Designing a nanobody against a Vibrio DUF6678 protein

The target is a DUF6678 family protein from Vibrio, or possibly one domain of it, and the binder is a nanobody (VHH).

Target sequence: MLSVMNKTKWNELRLKMSELEVHSPKWRTKDIESGHISEWDGDWYYHLELGGFRCIEWVELKTKGSIHHELIRVELQKINLPGNEIKNGFRVYGYIADGQFVDYV

Starting nanobody: QVQLVESGGGLVQAGGSLRLSCAASGSTFRIDLMGWYRQAPGKQRDFLAVITLLLLPPYADSVKGRFTISRDNAKNTAYLQMNSLKVEDTAVYYCAAEDEDEDPYDYWGQGTQVTVSS

Predicted complex (target, then binder):
């Protein structure tokens, strides 16, 4: 697995999403060591950084309607994160497999 | 139910300005997000801007600095001020709104034509 994020980018994402207040998307993470996928969480500011960022294989963001989805897309684009669109949301990668291509959101 | 009606479209010369309005009626007390989109012939519908009650509005890169979204919550109306119009801005412009429900419904206007001539 190749690391494609750093602490600065993770904090940019964390703080940007928390600034959206009631419009912040719920998120969940996959742990790179255990493969465990967390429950959906609404707290970007305190909860995302618990345990640090090094174990995050990816974070998924859940969007509601199409307008909310575009709001989140534009805010993610300001950060320029390794990730892609998924059904009703986005996935931002902390790590990718060797030889995997990933676009930026 | 919410209905959206766009107005203010028309023919304008390149470099000119237009102000679009989107009046929302019906059960508007639940409307949280309002946005503007456009669709040129043969193209996909493009996002332009979204406005919330509190946040600075984000814009698509193609219109940043030229277009400004605003809202008058007392009138349940969103506006799109379009300056420095270019021929490539020619499209049908759609207003959209999203309620604050947990599983929100998206409401769309019927669109207003904007034609920019060189």
């Amino acid at each position: 697995m190749l690391s494609v994020m750093n602490k600065t980018k993770w904090n940019e994402l964390r703080l940007k999403m928390s600034e959206l207040e009631v419009h912040s998307p719920k998120w969940r993470t996959k742990d790179i060591e255990s493969g465990h996928i967390s429950e959906w969480d609404g707290d970007w500011y305190y909860h995302l950084e618990l345990g640090g960022f090094r174990c995050i294989e990816w974070v998924e963001l859940k969007t509601k309607g199409s307008i909310h989805h575009e709001l989140i897309r534009v805010e993610l684009q300001k950060i320029n994160l390794p990730g892609n669109e998924i059904k009703n949301g986005f996935r931002v990668y902390g790590y990718i497999a060797d030889g995997q291509f990933v676009d930026y959101v | 139910q919410v209905q959206l009606v766009e107005s203010g479209g028309g023919l304008v010369q390149a470099g000119g300005s237009l102000r679009l309005s989107c009046a929302a009626s019906g059960s508007t007390f639940r409307i949280d997000l309002m946005g503007w989109y456009r669709q040129a012939p043969g193209k996909q519908r493009d996002f332009l801007a979204v406005i919330t009650l509190l946040l600075l509005p984000p814009y698509a890169d193609s219109v940043k600095g030229r277009f400004t979204i605003s809202r008058d919550n007392a009138k349940n109306t969103a506006y799109l001020q379009m300056n420095s119009l270019k021929v490539e801005d020619t499209a049908v412009y759609y207003c959209a709104a999203e309620d604050e429900d947990e599983d929100p419904y998206d409401y769309w206007g019927q669109g207003t034509q904007v034609t920019v001539s060189s």

The site on the target joins the stretch L20 to H23, the loop residues K64 and G65, and a helical surface running from S66 to E75. Numbering is sequential along each chain and follows no antibody scheme. Every structure and binding outcome here comes from computation rather than experiment.

Each variant is made from the incumbent, the best design so far, and compared with it. Residues belong to the binder unless marked as the target's.

Does the E102L, P104D variant retain less predicted affinity than the starting design?

Result: No, about the same, so the start remains the incumbent. In CDR3, L102 loses a marginal contact with target K64, while D104 replaces proline's packing on that lysine with a backbone-to-backbone hydrogen bond. E100 gains a backbone hydrogen bond there too, and F47 leaves target V74. These gains and losses may cancel.

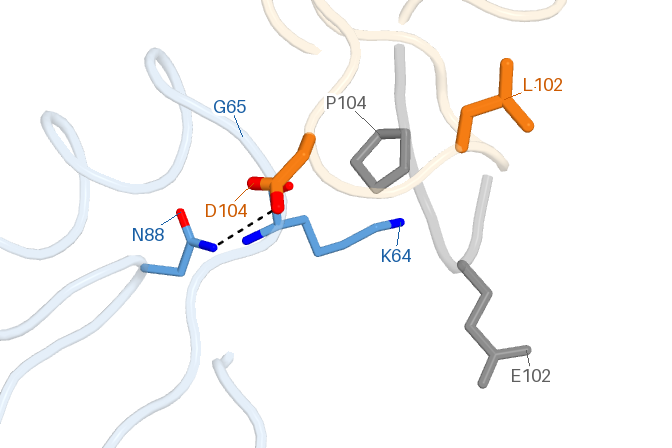
P104D and E102L near target K64, G65 and N88, with the old binder laid onto the new pose, old side chains gray, new ones orange and target residues blue. In every panel, a dashed line is a polar contact in that particular model; a bond that most other predictions lack is treated as absent in the text.

Does the L33S variant gain or lose predicted affinity?

Result: It loses a great deal and is dropped. L33, in CDR1, rests against target H23, I67 and H68, whereas the serine variant cannot be placed reliably on the target. A small polar side chain probably cannot replace leucine's hydrophobic cover of this patch.

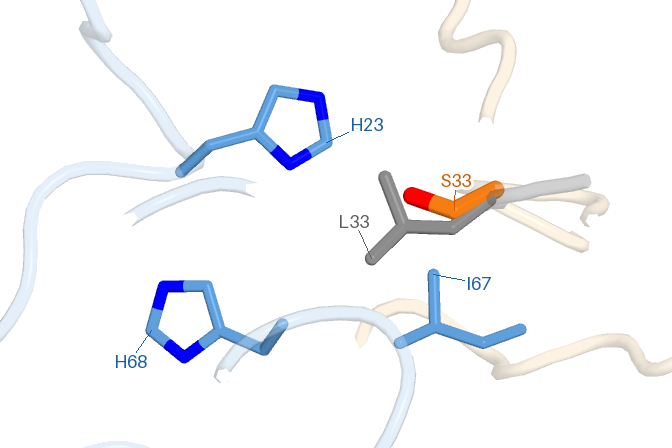
L33S beside target H23, I67 and H68.

Do E98Q and P104D make this nanobody a better predicted binder?

Result: No, a worse one, and the incumbent stays. E98, in CDR3, hydrogen bonds to the backbone of target S66, I67 and H68, and P104 lies against target K64. The variant's binding geometry is uncertain. Since P104D is tolerated earlier, suspicion falls on E98Q: negative charge generally suits the exposed backbone NH groups where a helix begins. The pairing leaves that unproven.

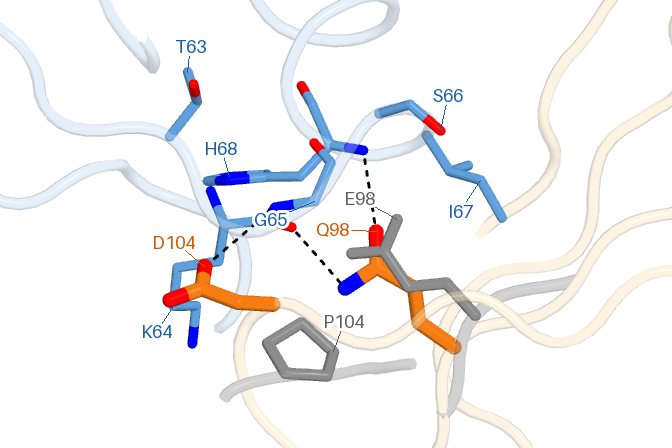
E98Q and P104D with target residues T63 to H68.

Does the L33D, A97V variant represent an improvement in modelled binding?

Result: No, a large regression, and neither edit is kept. No dependable complex emerges. A97, in CDR3, only grazes target I67, so the likelier cause is putting a charge where L33 meets target H23, I67 and H68. Burying aspartate usually carries a steep cost in lost hydration.

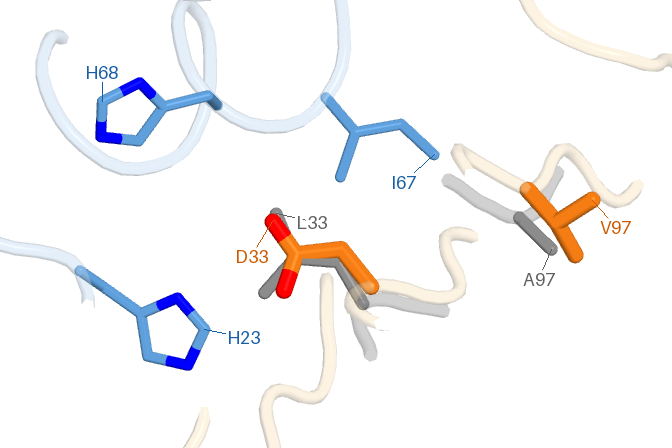
L33D and A97V near target H23, I67 and H68.

Does the P58A variant retain less predicted affinity than the incumbent?

Result: No, it holds far more and becomes the incumbent. P58, in CDR2, contacts target L71 and V74. Alanine keeps only the latter, and L55 loses its contact with target L20. Reduced packing does not explain the gain. Removing proline's constrained ring may let the backbone settle more favorably.

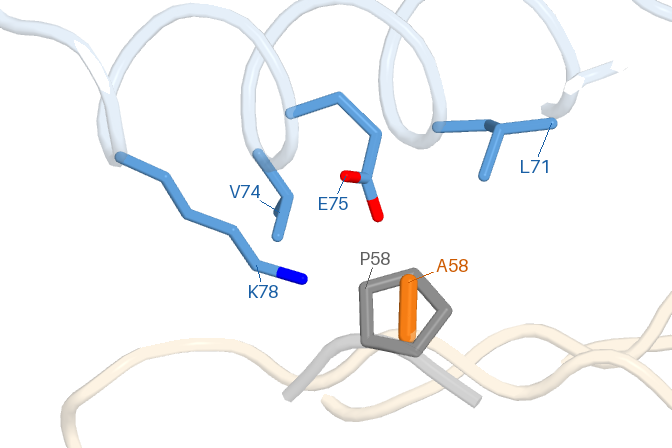
P58A with target L71, V74, E75 and K78.

Does the L53I variant gain or lose computed affinity?

Result: Neither; it is essentially unchanged, and the incumbent stays. Leucine and isoleucine both just brush target H23 from CDR2, so rearranging this hydrophobic side chain probably matters little.

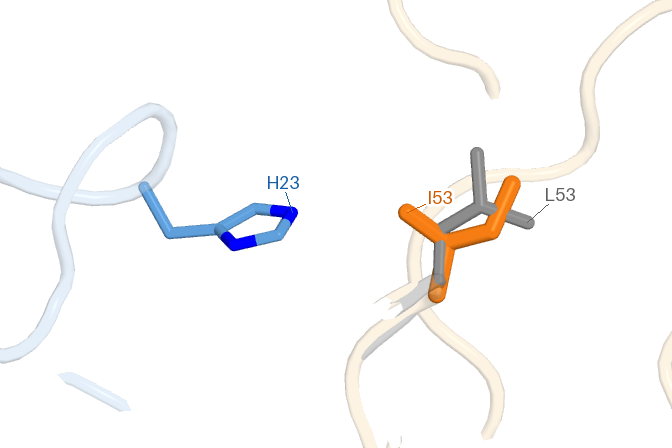
L53I beside target H23.

Do L56R and A58V make for a better predicted binder?

Result: No, it is much the same, and neither is kept. In CDR2, L56 has no lasting target contact, and arginine only skims target E19 and L20. V58 sits against target V74 as alanine does. Its tolerance here suggests that the earlier gain owes more to removing proline than to alanine's small size.

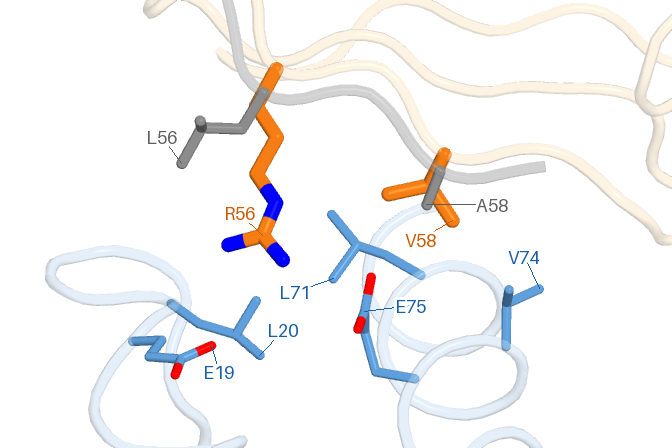
A58V and L56R with target E19, L20, L71 and V74.

Does the L33I, A96L variant improve predicted binding?

Result: No, it regresses sharply and is discarded. I33 still meets target H23, I67 and H68, and position 96 in CDR3 still meets target I67, but E98 loses a hydrogen bond to the backbone of target G65. Altered branching and added bulk may crowd this patch, though the two effects cannot be separated.

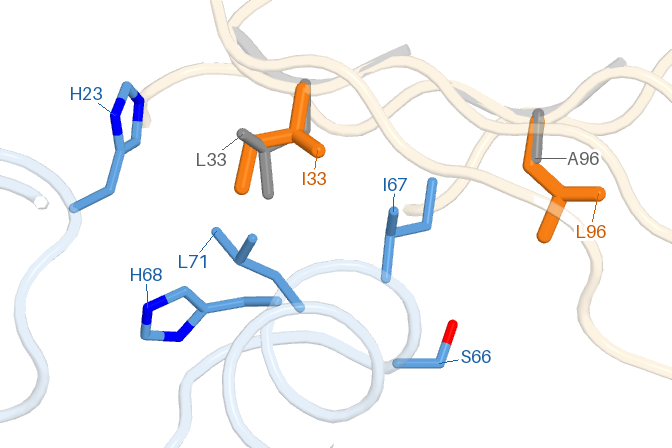
L33I and A96L near target H23, I67 and H68.

Does the T52H, D106M variant retain less modelled affinity than the incumbent?

Result: Yes, far less, so it is dropped. Position 52 in CDR2 stays against target H23. In CDR3, methionine trades aspartate's hydrogen bonds to the side chain and backbone of target S66 for packing on target S66 and I67. E98 also loses its bond to target G65. Nonpolar contact seems a poor substitute at the helix start, although the bulkier H52 may contribute.

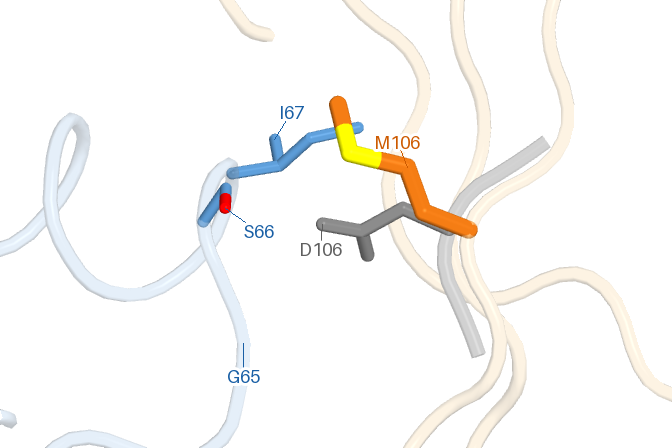
D106M with target G65, S66 and I67.

Does the D32R, T52V variant gain or lose predicted affinity?

Result: It loses heavily, and the incumbent stands. Both positions still touch target H23, but arginine lacks the hydrogen bond that D32 makes to it from CDR1. E98 loses its bond to the backbone of target S66, while L55 regains target L20. Either the charge reversal or the loss of threonine's hydroxyl could be responsible.

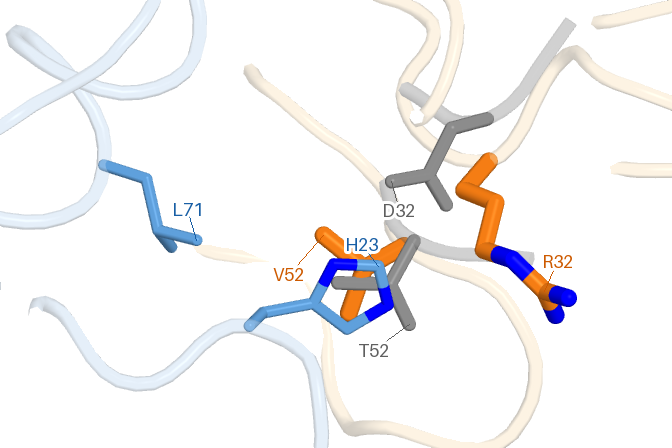
T52V and D32R near target H23 and L71.

Do D32L and E98Q make this a better predicted binder?

Result: Yes, they do, and both join P58A in the incumbent. Position 32 gives up its hydrogen bond and packing with target H23 for a hydrophobic contact with target V22. Q98 exchanges glutamate's bonds to the backbone of target G65 through H68 for bonding to the backbone of target K64. Meanwhile T52 reaches target L71, L53 makes a backbone hydrogen bond to target H23, and D106 settles against target G65. E98Q also appears in an earlier losing pair, so its value may depend on context, or D32L may outweigh its cost.

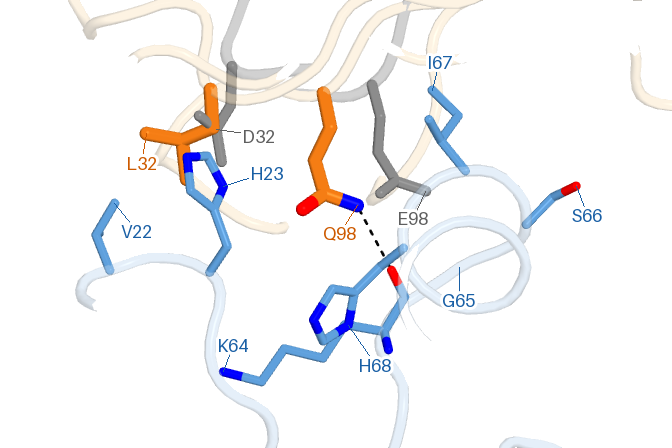
E98Q and D32L with target V22, H23 and K64 to H68.

Does the T52S, D106P variant represent an improvement in computed binding?

Result: No, a severe regression, and it is set aside. In the incumbent, T52 touches target H23 and L71, and D106 hydrogen bonds to the backbone of target S66 and I67. The variant has no trustworthy placement. Proline removes the carboxylate and restricts the backbone, while serine lacks threonine's methyl group; either could hurt.

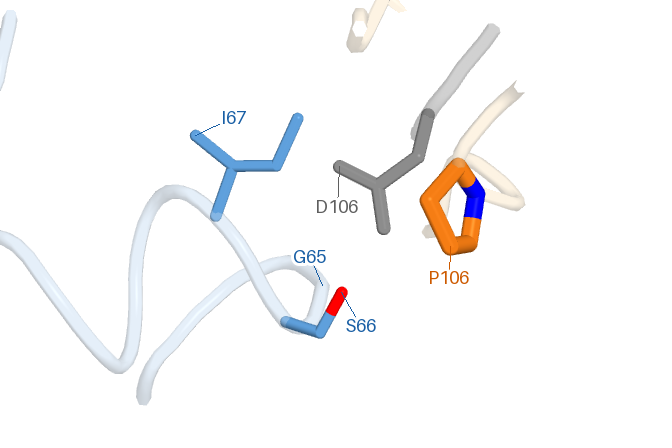
D106P beside target G65, S66 and I67.

Does the A97I variant retain less predicted affinity than the incumbent?

Result: No, roughly the same, and it is not adopted. Either side chain scarcely reaches target I67, suggesting that the extra bulk lies away from the interface. D106 loses its packing on that target residue at little apparent cost.

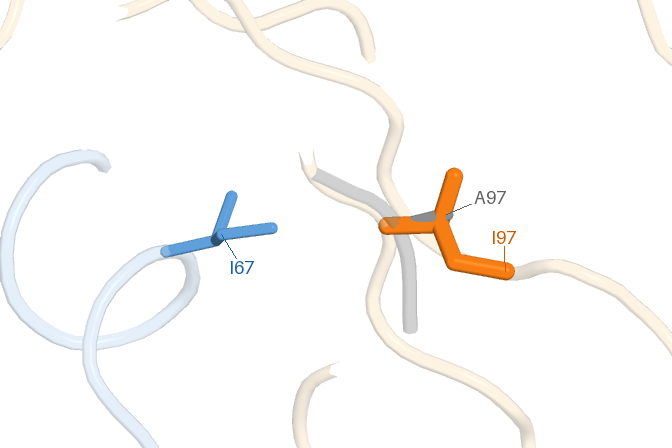
A97I near target I67.

Does the L53Q, Y105Q variant gain or lose modelled affinity?

Result: It loses affinity in the model and is dropped. Position 53 still hydrogen bonds to target H23, but Q105 in CDR3 abandons tyrosine's packing against target K64 and G65. T52 leaves target L71, and D106 leaves target G65. New Q98 contacts with target I67 and H68 apparently do not compensate. The missing aromatic ring is a plausible cause, though untested alone.

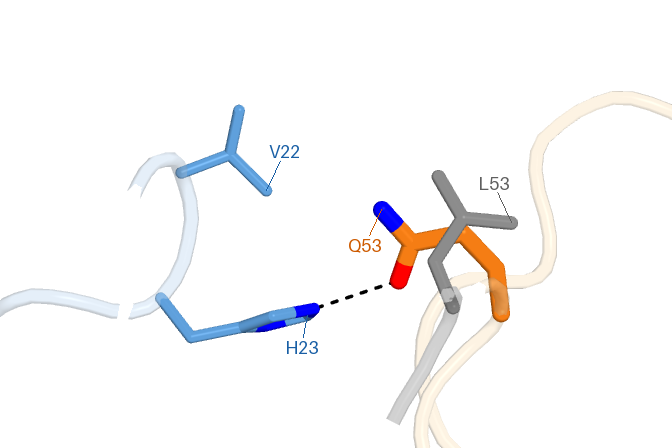
L53Q with target V22 and H23.

Do L54F and E102L make this nanobody a better predicted binder?

Result: Yes, and both enter the incumbent. In CDR2, L54 contacts only target E21, whereas phenylalanine spreads across target E21, V22 and H23. L102 gives up glutamate's salt bridge with target K64 and hardly touches it. The broader aromatic contact is the likelier source of the gain, but neither edit is isolated.

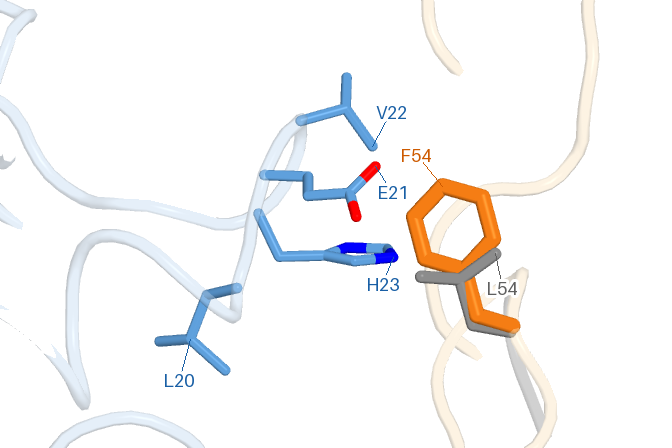
L54F with target residues L20 to H23.

Does the Y105K, D106A variant improve predicted binding?

Result: No, it is a large regression and is discarded. K105 loses tyrosine's contacts with target K64 and G65, perhaps through repulsion between the lysines. A106 touches target I67 but loses aspartate's bonds to the backbone of target S66 and I67. Framework Y37 loses its hydrogen bonds to the same pair, and L33 leaves target L71, suggesting that the disruption spreads.

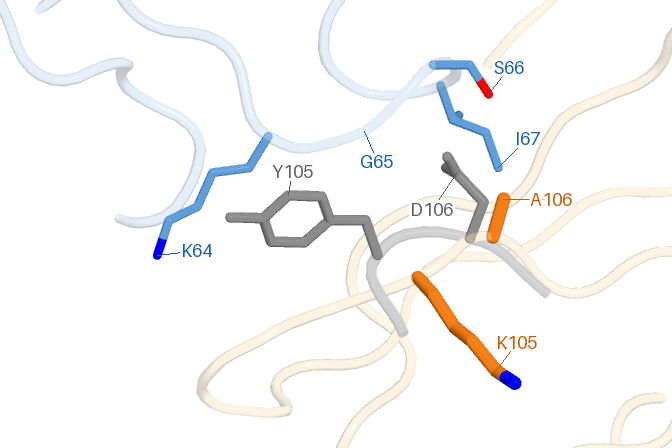
D106A and Y105K with target residues K64 to I67.

Does the L33N, F54H variant retain less computed affinity than the incumbent?

Result: Yes, it retains less, so the incumbent stays. L33 covers target H23, I67, H68 and L71; asparagine hydrogen bonds to the first and packs only against the second. H54 keeps just a trace of phenylalanine's contact with target E21 to H23. L32 leaves target V22, although Q98 gains target I67. More polar side chains appear to cover these surfaces less well.

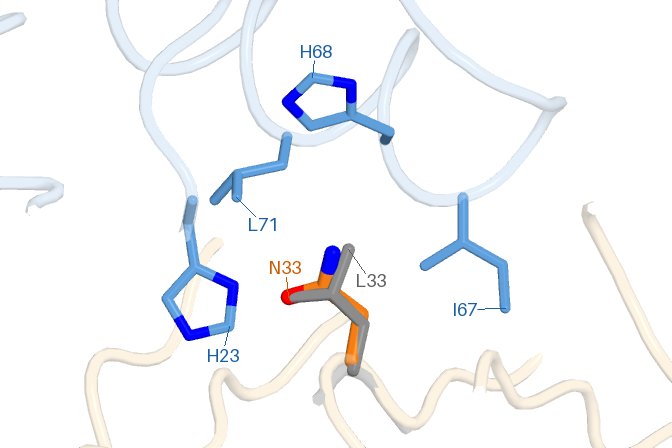
L33N beside target H23, I67, H68 and L71.

Does the D106K variant gain or lose predicted affinity?

Result: It loses a great deal and is not kept. Lysine hydrogen bonds to target S66 and lies against target I67, but aspartate's bonds to their backbone disappear, along with the Y37 hydrogen bonds and the L33 contact with target L71. This single edit shows that position 106 matters, probably because a short acidic side chain suits the partially positive start of the helix.

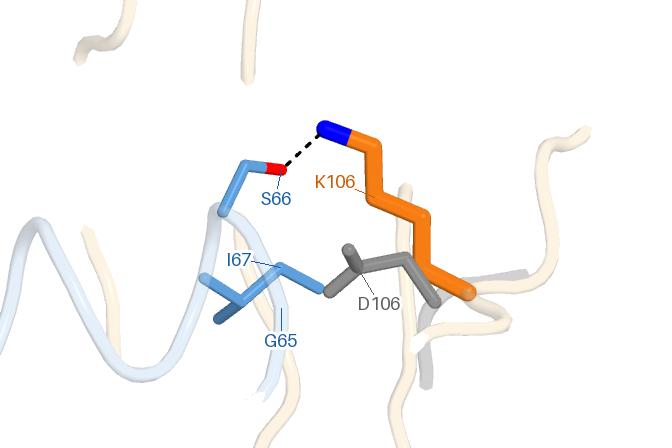
D106K with target G65, S66 and I67.

Do L53Y and D106N make for a better predicted binder?

Result: No, a far worse one, and the incumbent remains. Y53 loses the backbone hydrogen bond to target H23. N106 bonds to target S66 and touches target I67, yet misses their backbone despite having nearly aspartate's shape. Y37 loses a bond to target S66, and L32 leaves target V22. This fits a need for negative charge at 106, though L53Y may share the blame.

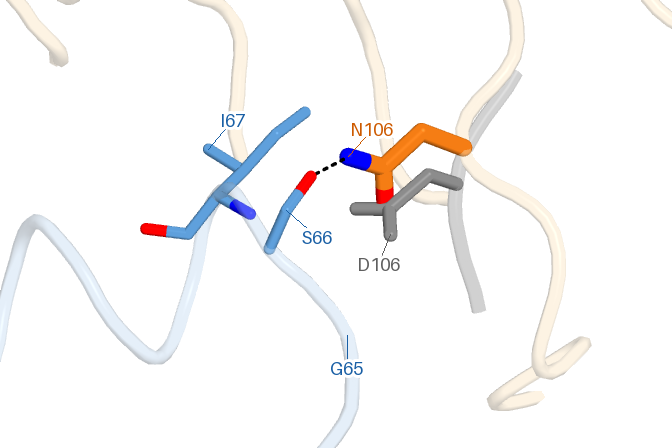
D106N near target G65, S66 and I67.

The best design overall carries D32L, L54F, P58A, E98Q and E102L. It is predicted to bind far better than the start, and its interface is modelled with confidence.

Final nanobody: QVQLVESGGGLVQAGGSLRLSCAASGSTFRILLMGWYRQAPGKQRDFLAVITLFLLPAYADSVKGRFTISRDNAKNTAYLQMNSLKVEDTAVYYCAAQDEDLDPYDYWGQGTQVTVSS

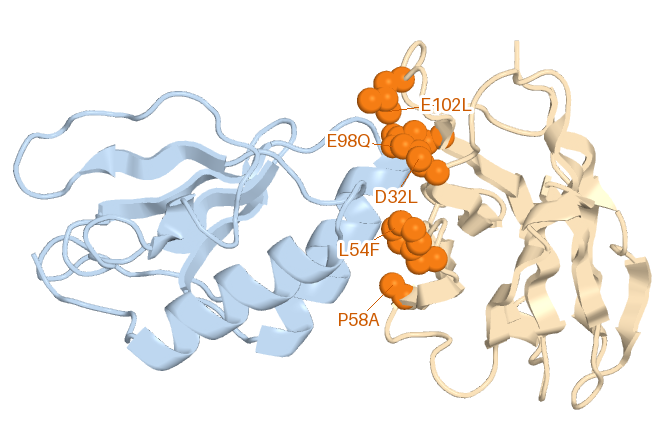
The whole final complex, with the target pale blue, the binder pale orange and side chains that differ from the start as orange spheres.

For this target, the predictions favor a hydrophobic center beside a polar anchor. Leucine at 33 spans target H23, I67, H68 and L71, supported by V50 and T52. Aspartate at 106 bonds to the backbone of target S66 and I67, alongside Y37. Every variant that replaces L33 or D106 fares worse, and each position has a single edit demonstrating its importance.

Around that center, the predictions favor alanine over proline at 58, against target V74. On evidence from paired edits only, they also favor leucine at 32 against target V22, accompanied by glutamine at 98, phenylalanine at 54 over target E21 to H23, and tyrosine at 105 against target K64 and G65. Positions 56, 97, 102 and 104 appear more permissive.

The changes to avoid, by these predictions, are polar or charged residues at 33 and loss of the carboxylate at 106. Added bulk at 96 and replacement of T52 also warrant caution, though both occur only alongside other edits. A new hydrogen bond or extra packing is not expected to make up for losing the hydrophobic center or the anchor at the start of the target helix.